# Editing a nanobody against a DUF433 domain-containing protein

The target is a DUF433 domain-containing protein from Candidatus Sulfopaludibacter sp. SbA4.

Target sequence: MIEMPTDPCIEIRNQGYYLAGSRISLDSVAYALKRGQTVEEILEDFPVIENRQRLEGAIAFIQAHPVEVDAYLAEQAERYEELRKQNPPSPELLERIRRYRESKGLKSA

Starting nanobody, numbered sequentially along its chain: DVQLVESGGGLVQPGGSLRLSCAASESIAGSPVMAWYRQGPGEQRELVAVILRDLSTSYADSVKGRFTISRDNAKNMVYLLMSNLRPEDTAVYYCNRGSKSPWGQGTQVTVSS

Structure prediction before any mutation:
Amino acid sequence: MIEMPTDPCIEIRNQGYYLAGSRISLDSVAYALKRGQTVEEILEDFPVIENRQRLEGAIAFIQAHPVEVDAYLAEQAERYEELRKQNPPSPELLERIRRYRESKGLKSA
Amino acid sequence: DVQLVESGGGLVQPGGSLRLSCAASESIAGSPVMAWYRQGPGEQRELVAVILRDLSTSYADSVKGRFTISRDNAKNMVYLLMSNLRPEDTAVYYCNRGSKSPWGQGTQVTVSS
Repeated sequence: MIEMPTDPCIEIRNQGYYLAGSRISLDSVAYALKRGQTVEEILEDFPVIENRQRLEGAIAFIQAHPVEVDAYLAEQAERYEELRKQNPPSPELLERIRRYRESKGLKSA
Repeated sequence: DVQLVESGGGLVQPGGSLRLSCAASESIAGSPVMAWYRQGPGEQRELVAVILRDLSTSYADSVKGRFTISRDNAKNMVYLLMSNLRPEDTAVYYCNRGSKSPWGQGTQVTVSS
């Protein structure tokens, strides 16, 4: 798993990064930001994030470390693809995920 | 776990080139991520370059267009080709597979006139 800077708003569990004190993955917040969601929209979509200041800290972390977070998201996406080989989703779902990842643009040098 | 050994560092003049190598003790074909990090004097370790299993790459802004990461899964090697080196690239360079594996000793790159 990609090593990221430490931050009090982020904690590591089960080989993944999460918002501290919650069950919400860093992945969920990072993808919400990539969709253009505001803090308010994220709080509406993830009401278990009861601490607005902690969410704002996680957002600041993501924006300060874009290469690290994007590498982590790519690593996690490959983990999910491996698990999916054991229980393959429908072809339509696979195509939707592929298009989404391409449209979110992990930039190459 | 997997042992990673960095090599290829040295003293080079500004504008020069080096190729760093990372030899893995086990297959890296199953590694979703291979990465290079660096740590300058008194600095925190920073991510420099990433290469995925599908060979797509990402780079820190400070090295884009100058550094190229590559992987050879058949030889269990990862490389970092560094071009147009600058004094601020002076650091110990570390290879990592994006896992909980221990950090290696790294390889020192010194860019000085």

All structures and binding effects here are computed predictions rather than measurements.

## 1. Position 33

What happens if we edit the binder's Val33 to Leu, in the CDR1 loop? The variant is predicted to bind more weakly. Leucine adds one carbon, but neither design can be placed reliably on the target, so contacts cannot explain the loss.

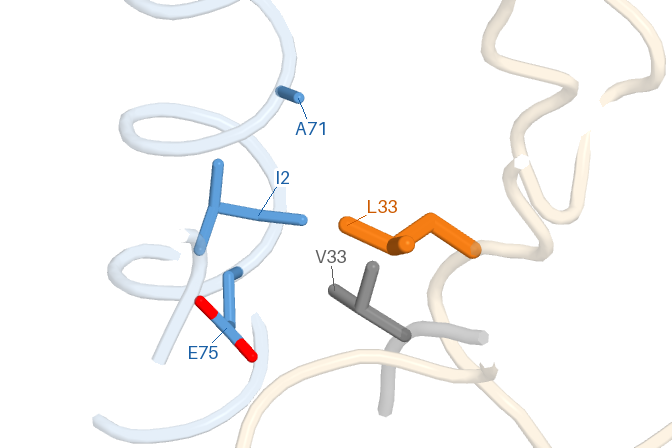
Val33 to Leu near target Ile2, Ala71 and Glu75, with the old side chain gray, the new one orange and target residues blue. In every panel, a dashed line is a polar contact in that particular model; the discussion ignores those that don't recur across predictions.

## 2. Position 50

How does Val50 to Ile, in CDR2, compare with the start? Predicted affinity is lower. The side chain grows while staying branched and nonpolar, and the binding position remains uncertain.

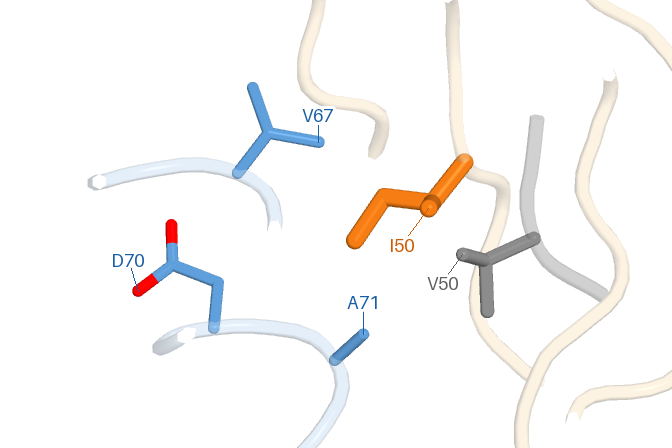
Val50 to Ile beside target Val67, Asp70 and Ala71.

## 3. Positions 33 and 59

What about Val33 to Ile in CDR1 with Tyr59 to Thr in CDR2? The calculation disfavors the pair. One side chain grows and the other loses its ring, but no dependable interface shows which matters.

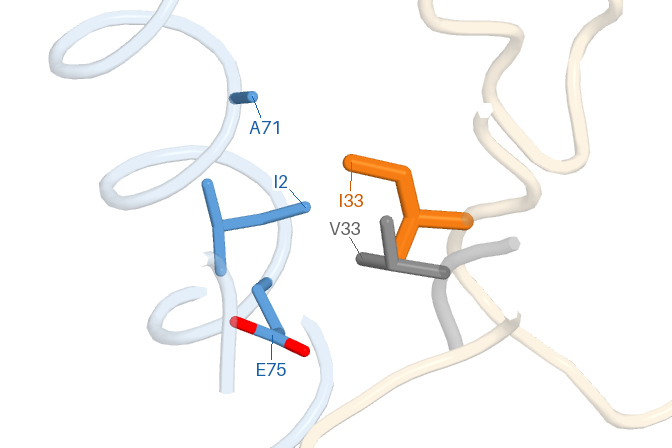
Val33 to Ile near target Ile2, Ala71 and Glu75.

## 4. Positions 52 and 99

Does greater polarity help, with Leu52 to Asn in CDR2 and Ser99 to Asp in CDR3? It is predicted to be harmful. With the complex still unsettled, neither the amide nor the negative charge can be assigned a partner.

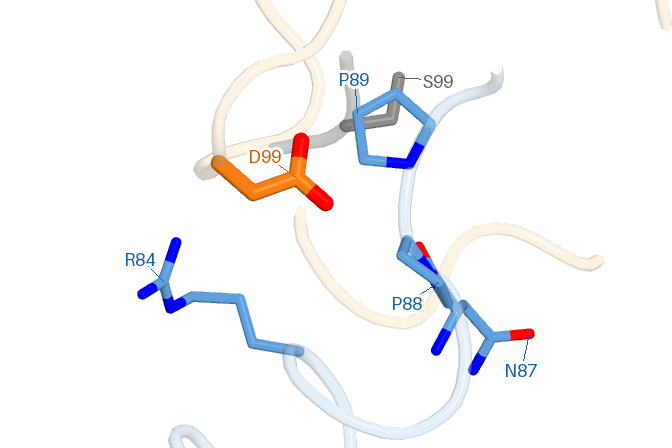
Ser99 to Asp near target Arg84, Asn87 and Pro88, with the old binder laid onto the new pose.

## 5. Positions 98 and 99

Does a greasier CDR3 help, with Gly98 to Leu and Ser99 to Ile? This is a predicted loss. Replacing glycine restricts the backbone, though the model is too uncertain to establish a cause.

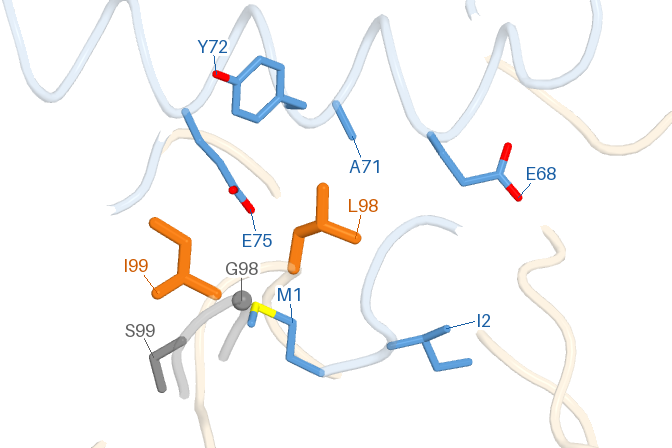
Gly98 to Leu and Ser99 to Ile near target Met1, Ile2, Tyr72 and Glu75.

## 6. Position 97

What does Arg97 to Tyr do in CDR3? Predicted affinity is about the same. Trading a positive charge for an aromatic ring leaves the placement unresolved, and the start remains the best design so far.

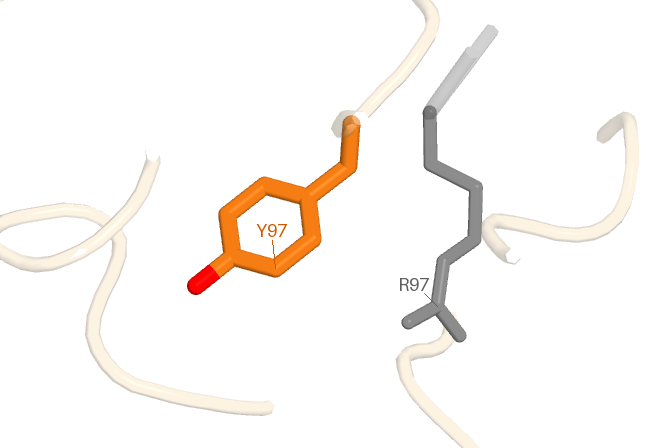
Arg97 to Tyr, with no target residue close enough to draw.

## 7. Positions 35 and 52

How do Ala35 to Thr in CDR1 and Leu52 to Ile in CDR2 fare? The variant is predicted to bind more tightly, and both edits are kept.

The binder now takes a definite position, with its Ile52 against the target's helical Ala74, a natural nonpolar match. Binder Thr35 makes no consistent target contact but could act indirectly, so the credit belongs to the pair.

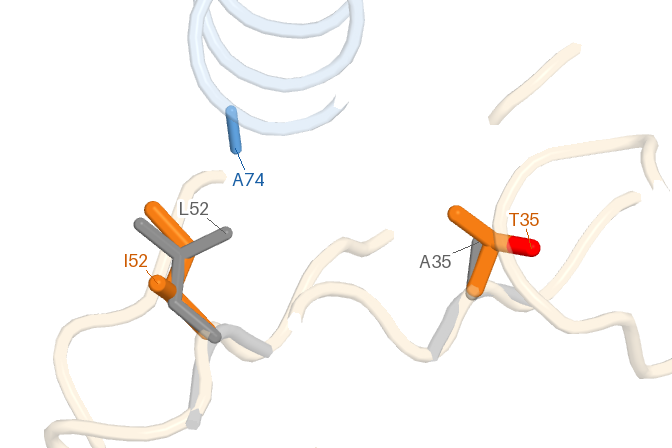
Leu52 to Ile and Ala35 to Thr with target Ala74, the old binder laid onto the new pose.

## 8. Position 99

What if Ser99 to Trp is added in CDR3? Predicted affinity falls. The binder's serine hydrogen-bonds to the backbone of target Met1 and, through its own backbone, to target Glu75. With tryptophan the placement becomes uncertain, suggesting that this design accommodates the large ring poorly.

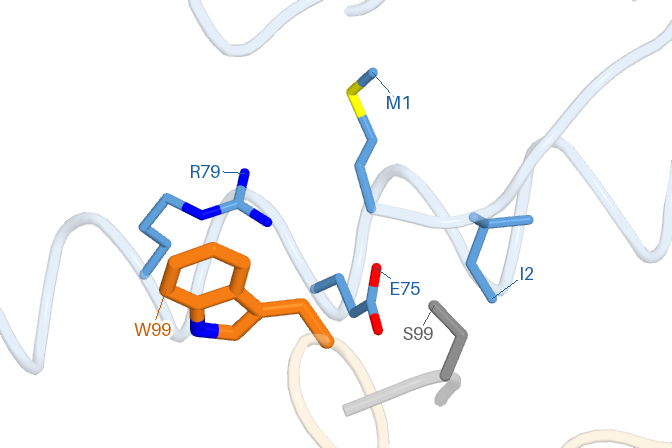
Ser99 to Trp laid onto the earlier pose, near target Met1, Glu75 and Arg79.

## 9. Position 52

How does an aromatic ring fare in CDR2, with Ile52 to Tyr? It brings a large predicted gain and joins the best design so far.

Tyr52 keeps the contact with target Ala74, rests against target Ala71 and hydrogen-bonds to that residue's backbone. Small alanines plausibly let a broad ring approach the helix closely.

In the binder's framework, Tyr37 gains packing and a hydrogen bond to the backbone at target Glu3, while Arg45 forms a salt bridge with the same glutamate. These gains apparently outweigh the contacts lost between binder Val33 and target Ala74, and between binder Ser58 and target Asp70.

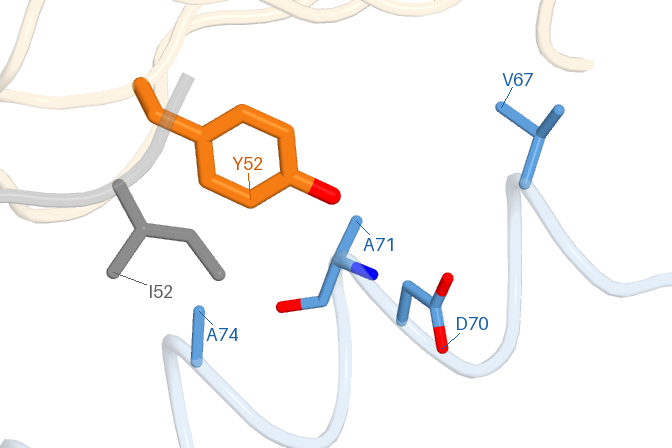
Ile52 to Tyr beside target Val67, Asp70, Ala71 and Ala74.

## 10. Positions 33 and 99

With Tyr52 in place, what comes of Val33 to Leu plus Ser99 to Trp? The variant is predicted to bind far more weakly. Beforehand, binder Val33 grazes target Ile2, Ala71 and Ala74, and binder Ser99 bonds through its backbone to target Glu75. Afterward no reliable arrangement emerges, perhaps because of the added bulk.

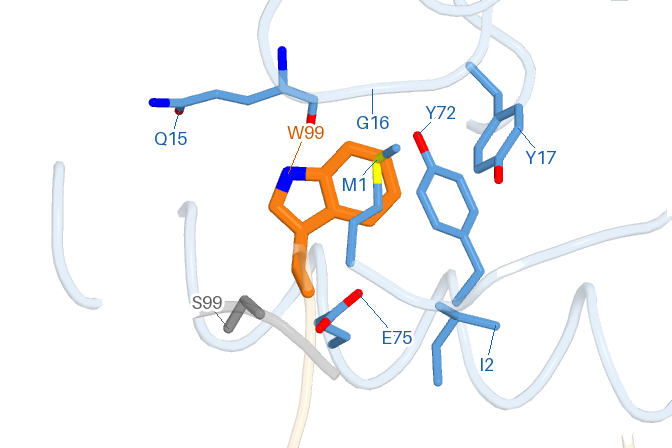
Ser99 to Trp laid onto the earlier pose, near target Met1, Tyr17, Tyr72 and Glu75.

## 11. Positions 30 and 99

What about Gly30 to Asp in CDR1 with Ser99 to Thr? The calculation strongly disfavors them.

Binder residue 30 only brushes target Glu78 either way, but aspartate brings like charges together. Thr99 gives up serine's backbone bond to target Glu75, instead bonding to the backbone of target Met1 and touching target Glu3.

Binder Tyr37 loses its hold on that Glu3, and binder Gly98 loses its backbone bond to Met1. New packing by binder Val33 and Tyr52, on target Glu75 and Asp70 respectively, seems insufficient compensation.

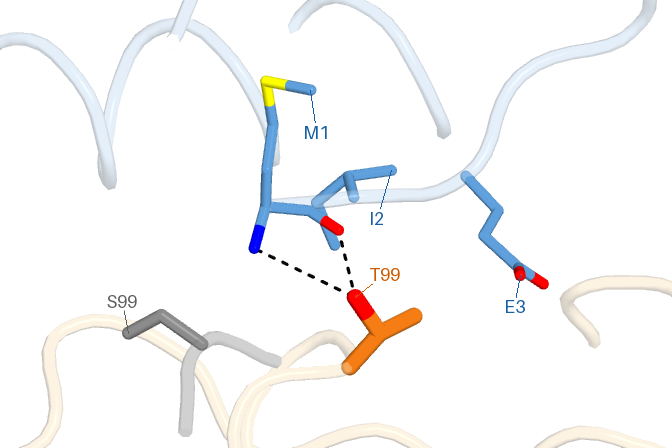
Ser99 to Thr near target Met1, Ile2 and Glu3, with the old binder laid onto the new pose.

## 12. Positions 52 and 58

How does CDR2 respond to Tyr52 to Arg and Ser58 to Leu? Predicted affinity is much lower. The edits replace the ring lying on target Ala71 and Ala74 and the serine touching target Val67, and the binder no longer settles clearly. A flexible, charged arginine is probably a poor match for those alanines, though either edit could contribute.

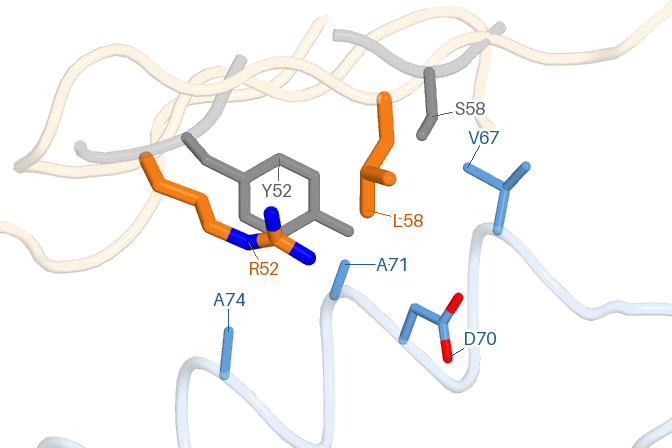
Tyr52 to Arg and Ser58 to Leu beside target Val67, Asp70, Ala71 and Ala74.

## 13. Positions 53 and 59

What follows from Arg53 to Phe and Tyr59 to Lys, both in CDR2? The result is a large predicted loss. Phenylalanine cannot keep arginine's salt bridge to target Glu78, while binder Tyr59 only skims target Val67 before the edit. The missing bridge may matter, but the variant's position is uncertain and neither edit is tested alone.

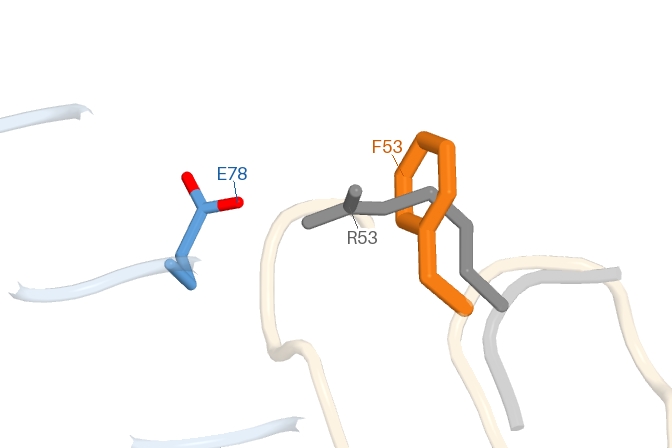
Arg53 to Phe near target Glu78.

## 14. Positions 33 and 50

Does this acidic surface suit Val33 to Arg combined with Val50 to Leu? The pair is predicted to be very harmful.

The binder adopts a different pose, in which its Arg33 forms salt bridges with target Glu44 and Asp45. Its Leu50 meets target Phe46, whereas Val50 sits against target Ala71. Attractive new contacts apparently do not repay leaving the earlier arrangement.

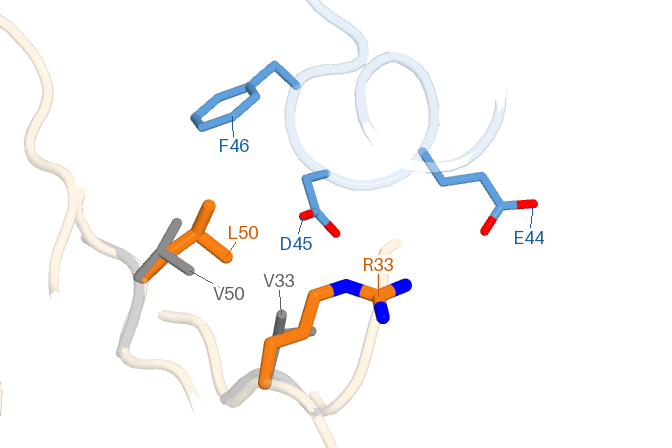
Val33 to Arg and Val50 to Leu near target Glu44, Asp45 and Phe46, with the old binder laid onto the new pose.

## 15. Positions 35 and 52

What if Thr35 to Leu accompanies Tyr52 to Arg? Binding is predicted to be far weaker. Leu35 turns threonine's marginal contact with target Ile2 into real packing, but Arg52 merely grazes target Asp70. Losing tyrosine's packing and hydrogen bond is the likely cost, consistent with both Arg52 variants.

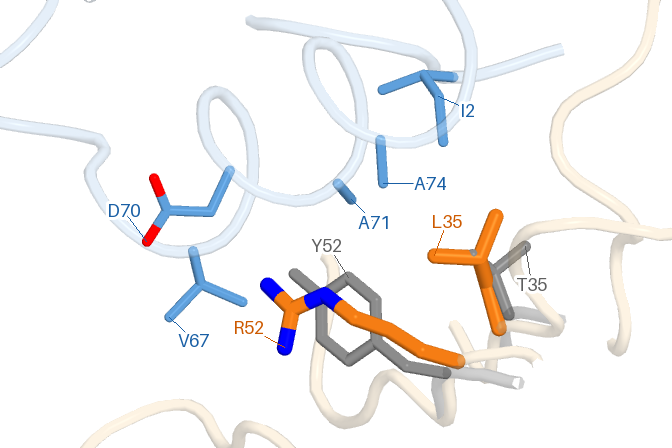
Tyr52 to Arg and Thr35 to Leu near target Ile2, Asp70, Ala71 and Ala74.

## 16. Position 99

How does Ser99 to Trp fare alone in the Tyr52 design? It is strongly disfavored by the calculation. The defined pose, with the binder's Ser99 backbone bonded to target Glu75, gives way to an uncertain one. The loss in variant 10 therefore need not depend on its Leu33.

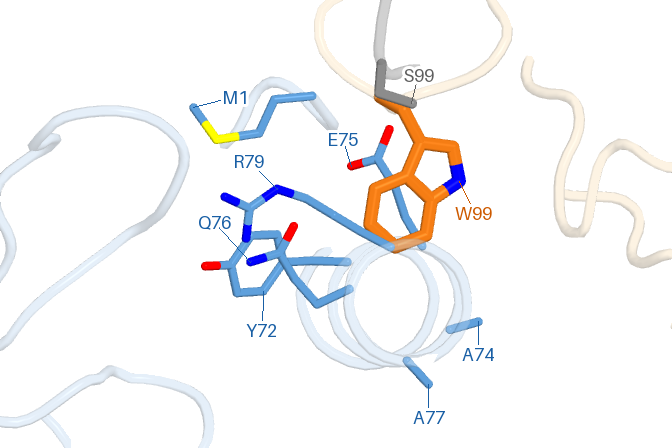
Ser99 to Trp laid onto the earlier pose, near target Met1, Tyr72, Glu75 and Arg79.

## 17. Positions 32 and 99

What about Pro32 to Val in CDR1 together with Ser99 to Trp? Predicted affinity is higher, and this becomes the best design so far.

Like proline, binder Val32 lies against target Glu78, but it adds a backbone hydrogen bond to it and reaches target Ala74. Binder Trp99 keeps the backbone bond to target Glu75 and spreads over target Glu75, Glu78, Arg79 and Glu82, whose side chains offer carbon surfaces beneath their charged tips. Binder Trp103 gains a hydrogen bond to target Glu3, while binder Arg53 loses its salt bridge to Glu78.

Only Val32 separates this variant from the previous one. Valine has the backbone NH that proline lacks and frees the loop from proline's ring, which may let tryptophan fit. Its effect without Trp99 is untested.

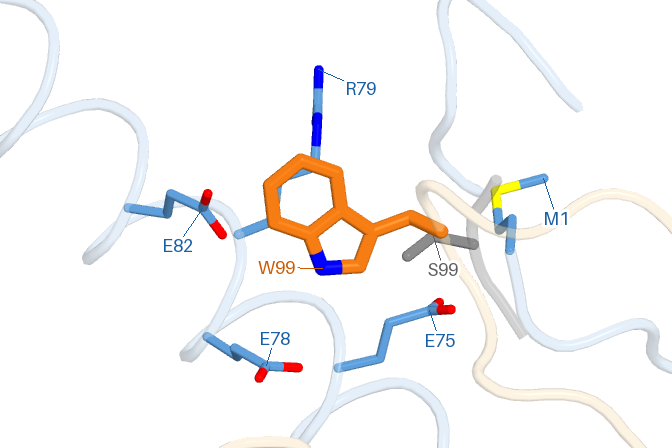
Ser99 to Trp beside target Glu75, Glu78, Arg79 and Glu82.

## 18. Position 98

What does one added methyl group do, with Gly98 to Ala in CDR3? It causes a large predicted loss. Glycine lightly touches target Met1 and Glu75, while alanine packs against Glu75, so contacts do not explain the result. The loop may need a backbone shape that glycine adopts more easily.

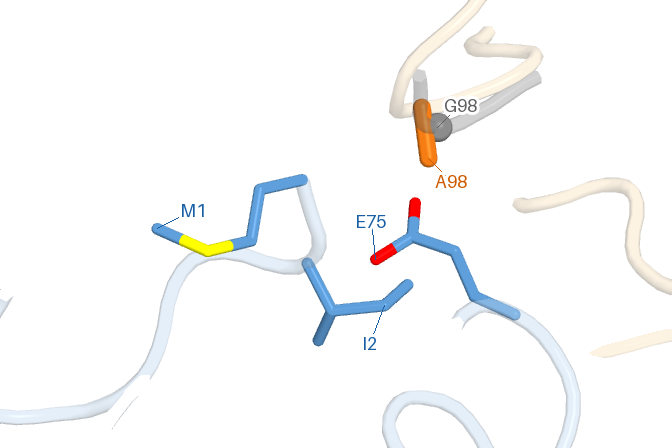
Gly98 to Ala near target Met1, Ile2 and Glu75.

## 19. Positions 50 and 100

How do Val50 to Ala in CDR2 and Lys100 to Pro in CDR3 fare? The variant is predicted to bind much more weakly, and its placement becomes unreliable. Alanine shortens a side chain resting on target Ala71. Lysine hardly reaches target Glu82, but proline could distort the backbone beside binder Trp99. Either edit may be responsible.

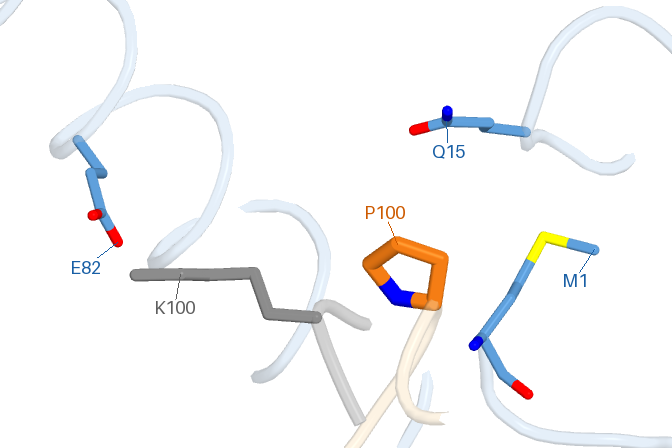
Lys100 to Pro laid onto the earlier pose, near target Met1, Gln15 and Glu82.

## What this target wants from a binder

The best design overall is variant 17, predicted to bind far more tightly than the start. It carries Pro32 to Val, Ala35 to Thr, Leu52 to Tyr (by way of Ile) and Ser99 to Trp.

Final sequence: DVQLVESGGGLVQPGGSLRLSCAASESIAGSVVMTWYRQGPGEQRELVAVIYRDLSTSYADSVKGRFTISRDNAKNMVYLLMSNLRPEDTAVYYCNRGWKSPWGQGTQVTVSS

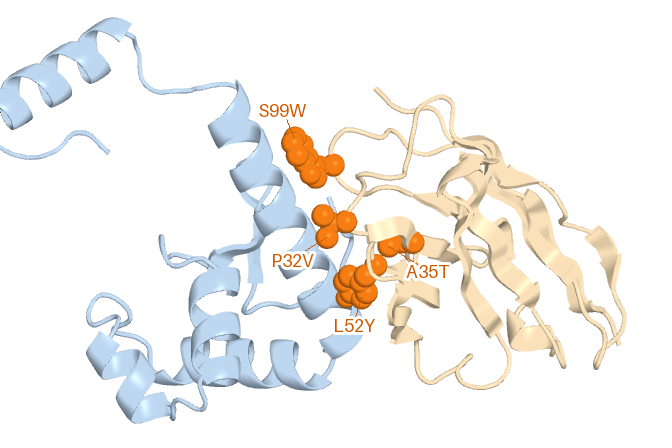
The final complex, with the target pale blue, the binder pale orange and side chains that differ from the start as orange spheres.

The predictions favor covering the target's helical face from Val67 to Glu82 with nonpolar and aromatic side chains, supported by hydrogen bonds. The clearest preference is binder Tyr52 over target Ala71 and Ala74, flanked by the compact Val33 and Val50. At one end, binder Leu47 and Ser58 meet target Val67. At the other, binder Trp99 covers the charged stretch, but is favored only alongside Val32. The framework's Tyr37, Arg45 and Trp103 supply hydrogen bonds and a positive charge to target Glu3.

The calculations favor keeping glycine at binder position 98 and avoiding Trp99 while Pro32 remains. They also disfavor the variants with larger residues at 33 or 50, alanine at 50, arginine at 52, aspartate at 30 or proline at 100, although most of that evidence comes from paired edits.